# Editing a minibinder against a cyanobacterial DUF3192 protein

The starting design was a helical minibinder of 94 residues, set against a DUF3192 domain-containing protein from Cyanobacteriota. All structures here were modeled, and the effects on binding are estimates that no experiment has tested.

Target sequence: MVAGGSVLALAALLISPNINPDQAQEAEAFTCIRQEQPKSLVSRDQVKKLLDTDLQAPKATVQEFLHAPYCVLSPGKTEAGLPAEREAYPLEFDPQTWLVVLYDGDRYVGYDFRFR

Starting binder sequence: QKLSKKIIRKILEVVQELIRFAKPEEYEKAVKLKKKVIKFLSKRVDKKYLKKLMKEVMVLIIKNLDEKDAKKIFREFLKYLKENGVSYEEILNQ

Folding the sequences together gives this model.
């Protein structure tokens, strides 16, 4: 796992070349499929703003205040079970924890947290 | 899989700490979460409900604690789970 973009997070990534595929992980496991901004972090204030953002807001609106994600995760599902694209943002106060933002196309449809 | 009462009690302890620090506008939400956790002690709880509960806990942490206290409380909770043989990643990240 890369929990936020510190050098120590990269060291954890380097230690575990085979941690991923055969651990019976689900398709919605928190695996980066594309790295976007290695230094991406979100503050508590940015998370609070997401919490106040209505579902179905345009993705561009959300990214205006969250900026580029650390990575894109494998596709997941909303709480209702619908397919969703997922973007991960390590938390500034605890980079091993990621805010995960869910999108259906260009619409914000929910959030989750990945704890490590 | 069933969750042990030990885990649920530790979550209750964390929520009780959050009530101590809750801002006035978040106090009612923290108290409601405490009641929800207590209800889980009296009945079987699956992992799906635990994940939703911990999402609510993280929201309260983010809203009510400064950066240092938020990290301390959450990391101590996860350390407690690991030290007691609980794979919190399996519990919280499904």
């Amino acid at each position: 796992m890369v929990a936020g973009g510190s050098v120590l997070a990269l060291a954890a990534l380097l230690i575990s070349p085979n941690i991923n595929p055969d651990q019976a992980q689900e398709a919605e496991a928190f695996t980066c499929i594309r790295q976007e901004q290695p230094k991406s972090l979100v503050s508590r204030d940015q998370v609070k703003k997401l919490l106040d953002t209505d579902l179905q807001a345009p993705k561009a609106t959300v990214q205006e205040f969250l900026h580029a994600p650390y990575c894109v995760l494998s596709p997941g599902k909303t709480e209702a079970g619908l397919p969703a694209e997922r973007e991960a943002y390590p938390l500034e106060f605890d980079p091993q924890t990621w805010l995960v933002v869910l999108y259906d196309g260009d619409r914000y449809v929910g959030y989750d947290f990945r704890f490590r | 899989q069933k969750l042990s009462k030990k885990i649920i009690r530790k979550i209750l302890e964390v929520v009780q700490e959050l009530i101590r620090f809750a801002k006035p506008e978040e106090y009612e939400k923290a108290v409601k979460l405490k009641k929800k956790v207590i209800k889980f002690l009296s009945k079987r709880v699956d992992k799906k409900y635990l994940k939703k509960l911990m999402k609510e806990v993280m929201v309260l942490i983010i809203k009510n604690l400064d950066e240092k206290d938020a990290k301390k409380i959450f990391r101590e909770f996860l350390k407690y789970l690991k030290e007691n043989g609980v794979s919190y990643e399996e519990i919280l990240n499904q």

The binder met the target mainly through helices 3, 4 and 5. On helix 3, K51 formed a salt bridge with target D112, while K55, M58, V59 and I62 covered a largely nonpolar surface that included target V47, L51, Y111 and F113. The backbones of binder I62 and L65 hydrogen-bonded to target R44.

Helix 4 laid E67, A70 and K71 against target F93, and its R75 paired with target D94. Binder F74 and, on helix 5, L92 rested against target F115. Each round was compared with the working design, the best sequence up to that point.

## Round 1: M58I and L78K

With M58I on helix 3 and L78K on helix 4, the variant came out ahead in the prediction and became the working design. Binder M58 had touched target F113 and F115, whereas the shorter, branched isoleucine kept only F113.

Binder L78 had just grazed target R116. The lysine formed a salt bridge with target D94, which binder R75 gave up. A positive charge plausibly suited this spot beside an acidic loop, though the gain could not be assigned to either edit alone.

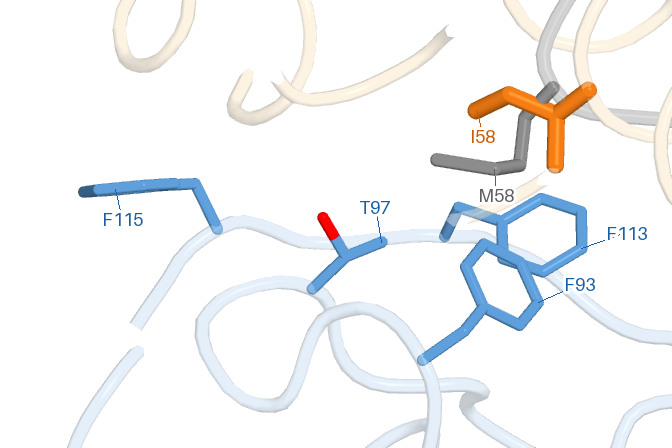
Binder M58I is shown near target F93, T97, F113 and F115, with the old side chain gray, the new one orange and target residues blue, as in all the close-ups. Dashes in these pictures mark polar contacts in a single prediction; the text follows the consensus of the predictions, so the two can differ.

## Round 2: K55R, K71R and L92F

The combination of K55R, K71R and L92F was expected to be a much weaker binder, and it was dropped. In the working design, binder K55 formed salt bridges with target E79 and D112, K71 lay against target F93, and L92 touched target R114 and F115.

The variant could not be placed reliably, so its new contacts were unknown. Both arginines preserved charge, but every replacement added bulk at the interface, making crowding one possible cause.

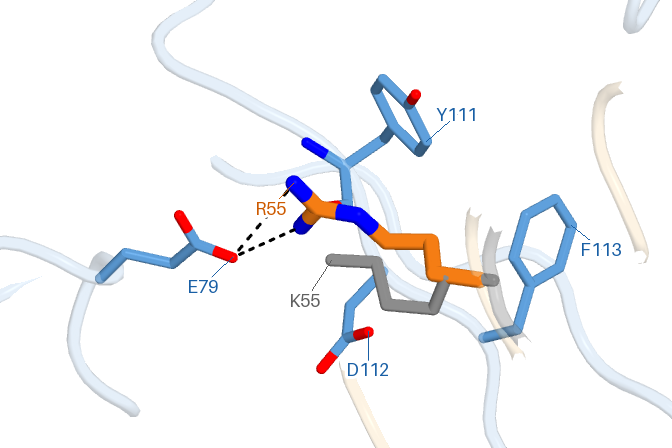
Binder K55R is shown with target E79, Y111, D112 and F113.

## Round 3: K55M, Y88L and E89K

K55M on helix 3, together with Y88L and E89K on helix 5, gave what was expected to be a stronger binder. All three were carried forward. Binder M55 exchanged the lysine's salt bridges for close contact with target Y111, D112 and F113. Methionine has similar reach without the charge, which may have suited the aromatic neighbors.

Binder L88 kept the tyrosine's contact with target F115 but lost its hydrogen bond to target T97. Binder K89 touched F115, as the glutamate had, and also reached target R116. Whichever edit mattered most, the design had improved despite surrendering polar bonds.

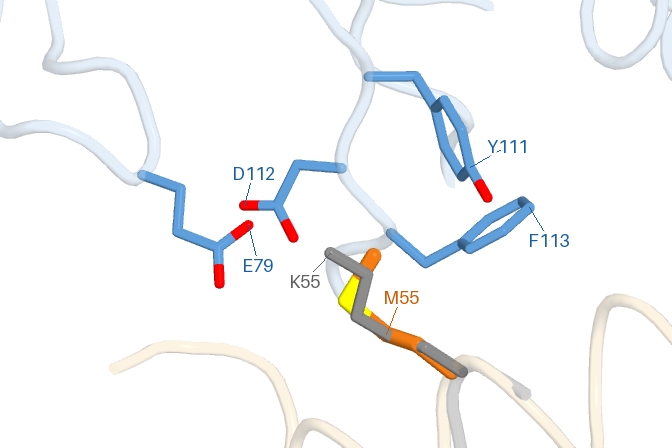
Binder K55M is shown with target E79, Y111, D112 and F113.

## Round 4: I62D and K71Y

Pairing I62D with K71Y put the variant far behind in the prediction, and neither edit was kept. Binder I62 had nestled among target R44, V47, F93 and F113, while K71 lay along F93.

No dependable arrangement of the complex emerged. Aspartate was the likelier culprit, since burying a carboxylate among nonpolar groups strips away its water, a cost the nearby arginine might not repay.

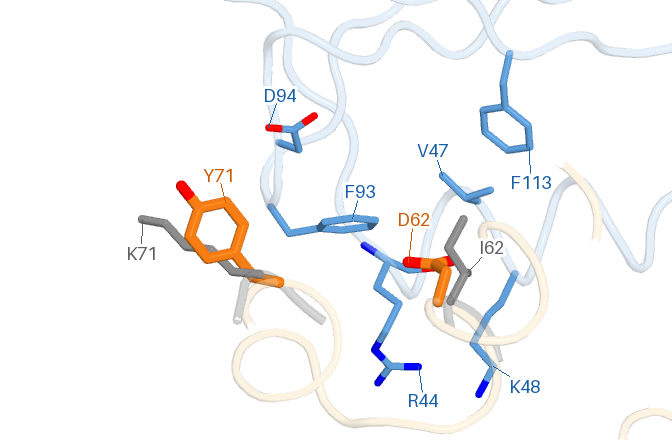
Binder I62D and K71Y are laid onto the earlier design's pose, with target R44, V47, K48, F93, D94 and F113.

## Round 5: K23Q

The loop edit K23Q left the prediction about level, so the working design stayed as it was. Binder K23 had sat close to the like charge of target K48, which the neutral glutamine only brushed. Removing a repulsion can help, but this one was probably mild, as flexible lysines can swing apart in water.

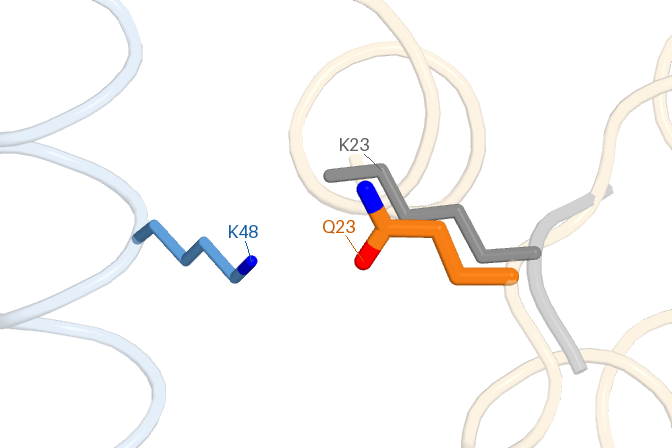
Binder K23Q is shown with target K48.

## Round 6: F74L and L88E

The variant carrying F74L and L88E was expected to be a far weaker binder and was set aside. The binder shifted on the target. Its F74 had touched target F93 and D94, whereas L74 touched F93 and F115, and binder E67 lost its hold on target S43 and the R44 backbone.

Binder E88 still met target F115, but now brought a negative charge to a ring previously covered by leucine. That mismatch was a reasonable suspect, although its effect could not be separated from that of F74L.

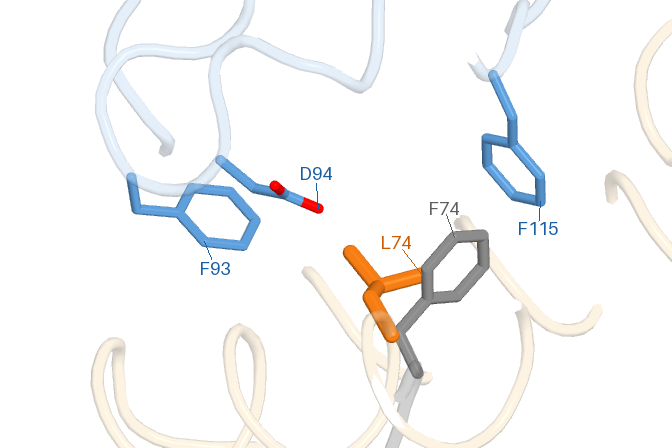
Binder F74L is shown with target F93, D94 and F115, the old binder laid onto the new pose.

## Round 7: K71Y and L88M

K71Y with L88M made little difference to the prediction, and the pair was not adopted. Binder Y71 lay against target F93 as the lysine had, and M88 took over the leucine's contact with target F115.

Each position seemed to accept another side chain with ample nonpolar surface. The tolerance of tyrosine here also strengthened the suspicion that I62D had caused the loss in round 4.

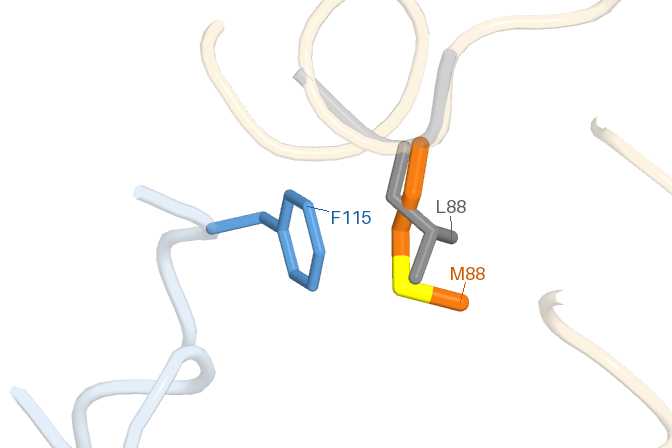
Binder L88M is shown with target F115.

## Round 8: K51R, K52R and E67V

Together, K51R, K52R and E67V came out well behind in the prediction and were discarded. The arginines behaved much like the lysines: binder R51 paired with target D112 near the like charge of R114, and R52 remained at the fringe of target E79.

More changed at the start of helix 4. Binder E67 had touched target S43 and R44 and hydrogen-bonded to the R44 backbone, while valine kept only a nonpolar contact with R44. Binder I62 also lost target R44, and A70 lost target F93. Valine's branched shape and poor fit to helices may have disturbed this corner, but it was not tested alone.

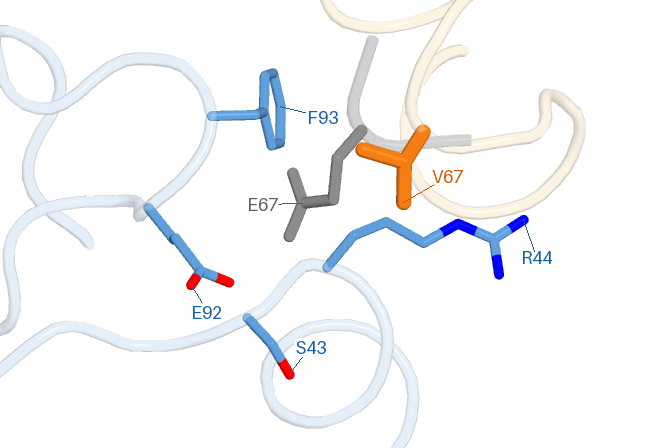
Binder E67V is shown with target S43, R44, E92 and F93.

## Round 9: I62Q, D66Q and K78N

A much weaker binder was expected from I62Q, D66Q and K78N, so the working design stood. The binder adopted a different pose, in which none of the new residues held a consistent contact.

Binder I62 had occupied the nonpolar patch around target V47, F93 and F113, and D66 had skimmed target R44. Binder K78 had paired with target D94, hydrogen-bonded to Q96 and touched F115. Removing a hydrophobic anchor and a salt bridge together probably left too little to hold the original arrangement.

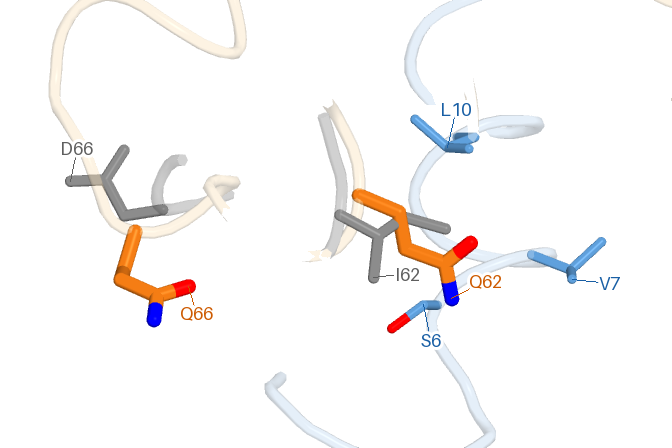
Binder I62Q and D66Q are shown with target S6, V7 and L10, the old binder laid onto the new pose.

## Round 10: V59I

V59I on helix 3 came out roughly even in the prediction and was not retained. Both side chains rested against target L51 and Y111. There was apparently room for isoleucine's extra carbon, but little to gain from it.

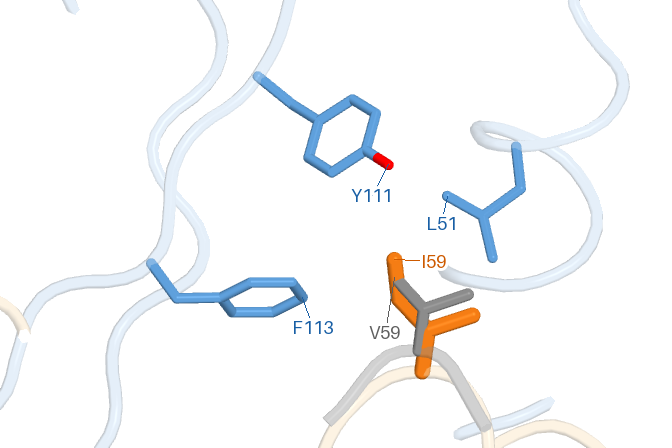
Binder V59I is shown with target L51, Y111 and F113.

## Round 11: F74M

The single edit F74M came out ahead in the prediction and joined the working design. Binder F74 had touched target F93 and D94. Methionine kept F93, and binder I61 now reached that ring too.

A flexible chain may have let the helices settle around target F93 more comfortably than a rigid ring did. The gain came even though binder I62 and E67 lost their hydrogen bonds to target R44, which suggested that those bonds were dispensable.

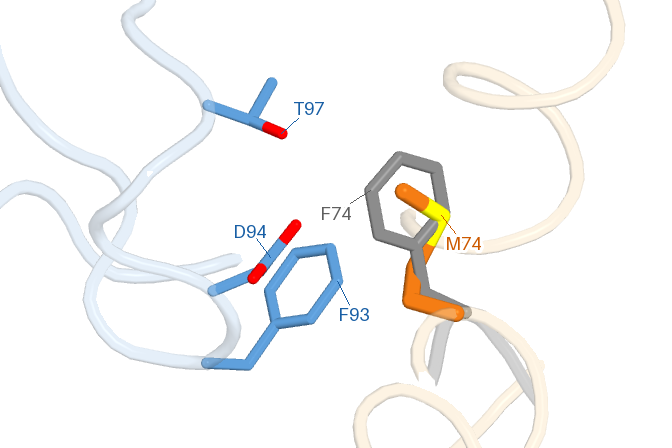
Binder F74M is shown with target F93, D94 and T97.

## Round 12: I58K and L92Q

I58K and L92Q sent the variant far behind in the prediction, and both were abandoned. Binder I58 had covered target F113, and L92 had lain against target R114 and F115, all on the same strand.

The modeling gave no trustworthy complex. Putting a charge and a polar amide where hydrocarbons had met aromatic rings probably undermined this part of the interface, though either edit might have dominated.

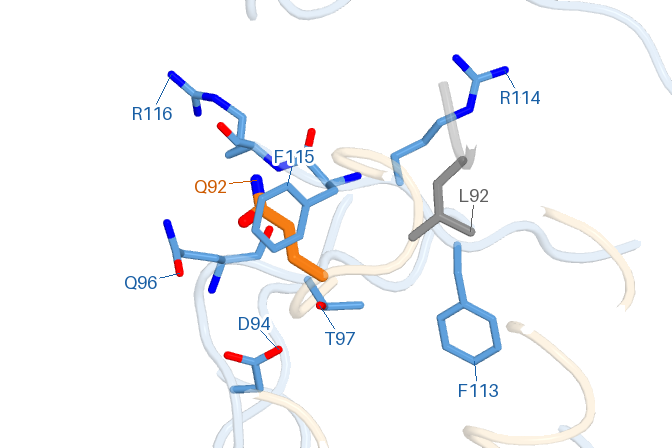
Binder L92Q is laid onto the earlier design's pose, with target D94, Q96, T97, F113, R114, F115 and R116.

## Round 13: E67K

Reversing a charge with E67K was expected to leave binding essentially unchanged, and the glutamate stayed. Binder E67 had touched target F93 while sitting near the like charge of target E92. Lysine turned that repulsion into a salt bridge.

However, binder K71 lost target F93, and binder K89 lost target F115 and R116. These losses may have offset the new pair, or an exposed salt bridge may simply have been worth little.

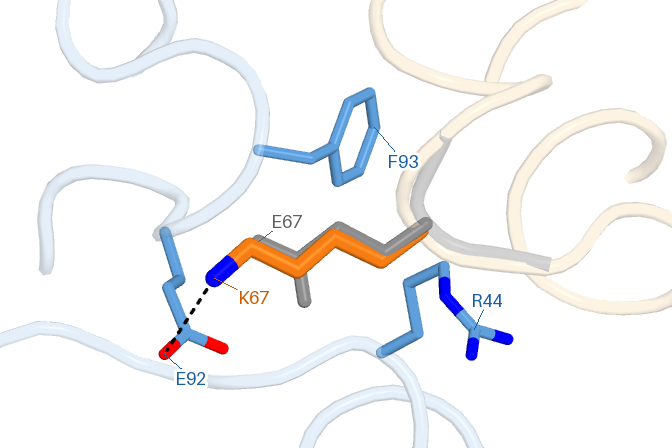
Binder E67K is shown with target R44, E92 and F93.

## Round 14: A70L

With A70L on helix 4, the design was expected to be a considerably weaker binder, and alanine was retained. Binder A70 had fitted against target F93. Leucine touched both F93 and target R44, but the binder shifted: its I61 lost F93, I62 lost its packing against R44, and L92 lost target R114.

The larger side chain probably acted as a wedge. Even beside an aromatic ring, added hydrophobic bulk needs space.

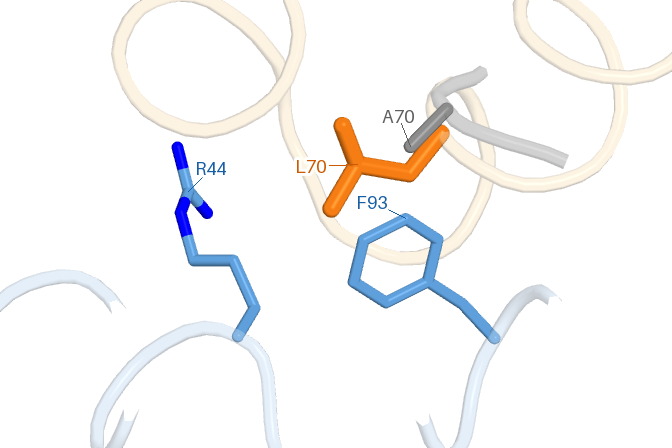
Binder A70L is shown with target R44 and F93.

## Round 15: D66A

D66A, in the loop before helix 4, fell a long way behind in the prediction and was not kept. Aspartate and alanine both made only marginal contact with target R44, yet binder L92 lost target R114 and F115.

The local contacts did not explain so large a loss. An aspartate just before a helix often caps its first turn, so D66 may have supported the binder's own shape.

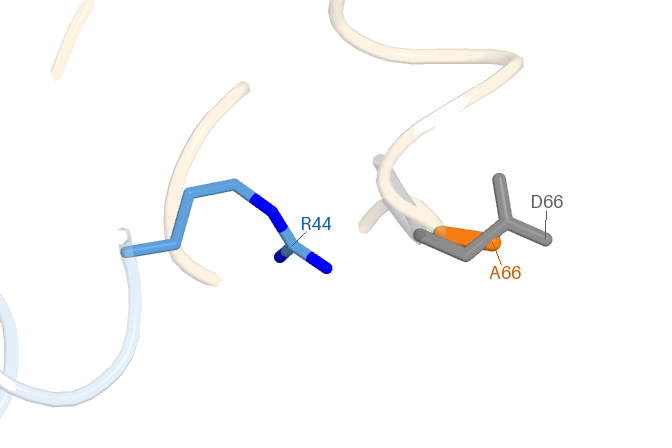
Binder D66A is shown with target R44, the old binder laid onto the new pose.

## Round 16: Y49E

Y49E on helix 3 yielded what was expected to be a stronger binder, and it entered the working design. Neither residue touched the target consistently, and the contact gained was elsewhere, between binder M74 and target D94.

That offered little explanation. Glutamate favors helices and could have paired with neighboring binder lysines, but such an indirect benefit remained conjecture.

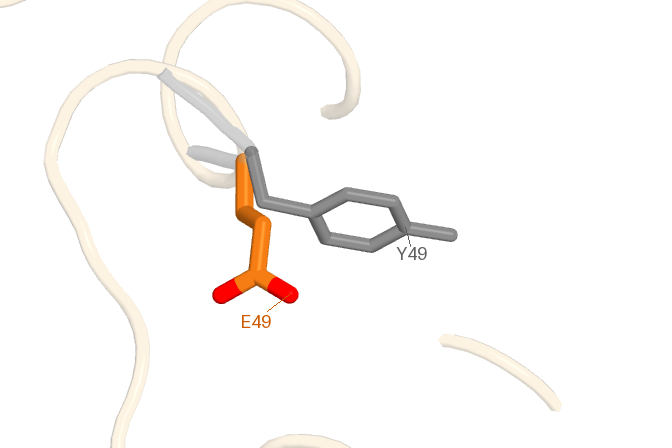
Binder Y49E is shown, with no target residue close enough to be drawn.

## Round 17: L65K

The prediction placed L65K far behind, so leucine remained. Binder L65, in the loop between helices 3 and 4, had hydrogen-bonded to target R44 through its backbone. The lysine variant had no reliable position on the target.

Since lysine has the same backbone groups, the cause presumably lay in the side chain. Leucine may have anchored the loop within the binder, or the added positive charge may have been unwelcome near target R44.

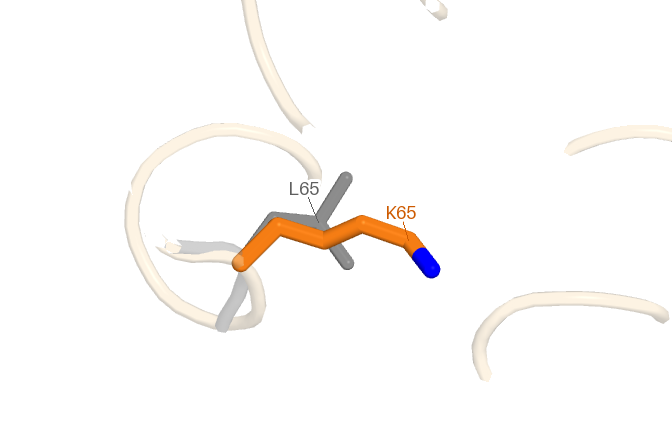
Binder L65K is laid onto the earlier design's pose, with no target residue near enough to be drawn.

## Round 18: K71R

K71R on its own finished about level in the prediction and was not carried forward. Arginine lay against target F93, as lysine and tyrosine had, so the position appeared to accept various long or flat side chains. This pointed toward K55R, L92F or the combination of edits as the trouble in round 2.

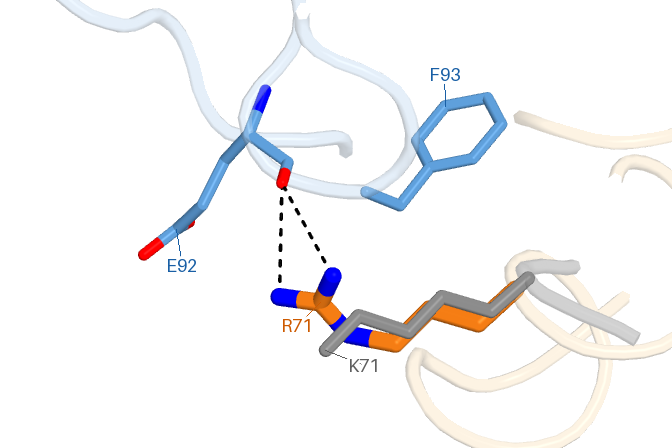
Binder K71R is shown with target E92 and F93.

## Round 19: L88G

L88G was expected to be a weaker binder and was rejected. Binder L88 had covered target F115, while glycine made no lasting contact. Binder I58 and M74 now reached F115, but I61 and K71 lost target F93.

The rearrangement apparently did not make up for the missing side chain, and glycine may also have loosened helix 5. This fitted the earlier tolerance of methionine and the loss in the variant containing glutamate.

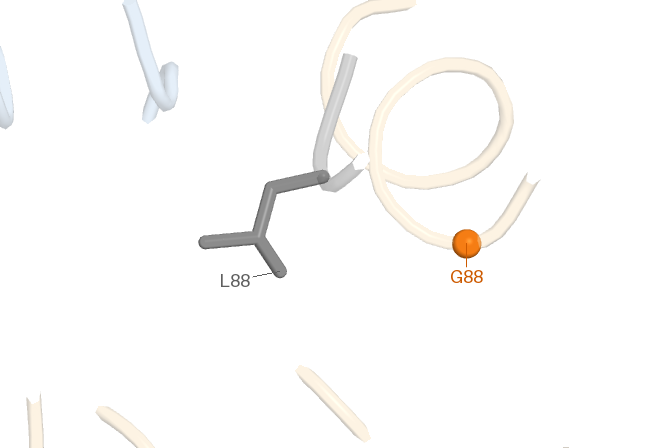
Binder L88G is shown with the old binder laid onto the new pose and no target residue close enough to be drawn.

## The final design

The best design was the one from round 16, carrying Y49E, K55M, M58I, F74M, L78K, Y88L and E89K. It came out far ahead of the start in the prediction, and its interface was modeled with confidence.

Final binder sequence: QKLSKKIIRKILEVVQELIRFAKPEEYEKAVKLKKKVIKFLSKRVDKKELKKLMMEVIVLIIKNLDEKDAKKIMREFKKYLKENGVSLKEILNQ

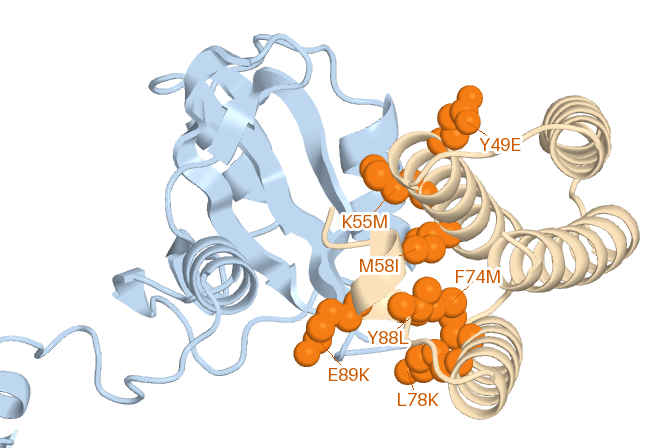
The whole final complex is shown with the target pale blue, the binder pale orange and the side chains that differ from the start as orange spheres.

## What this target wants from a binder

The predictions favored well-fitted nonpolar cover over target F93, F113 and F115. On helix 3, that meant M55 against target Y111 and F113, I58 against F113, and I62 among target R44, V47, F93 and F113, with valine or isoleucine at binder 59 beside target L51. On helix 4, it meant a small A70 and a flexible M74 against target F93. On helix 5, it meant leucine or methionine at 88, and leucine at 92, against target F115.

Around that center, the favored design paired binder K51, K52 and K78 with target D112, E79 and D94, respectively. Further charge matching at binder 23 or 67 brought no predicted gain, and position 71 accepted lysine, arginine or tyrosine.

The predictions argued against bulk at binder 70 and glycine at 88. They also disfavored charged or polar residues at 58, 62, 88 and 92, although that evidence came from combined edits. Finally, they favored keeping binder L65 and D66 and placing glutamate at 49, all positions whose side chains seemed to matter despite little direct contact with the target.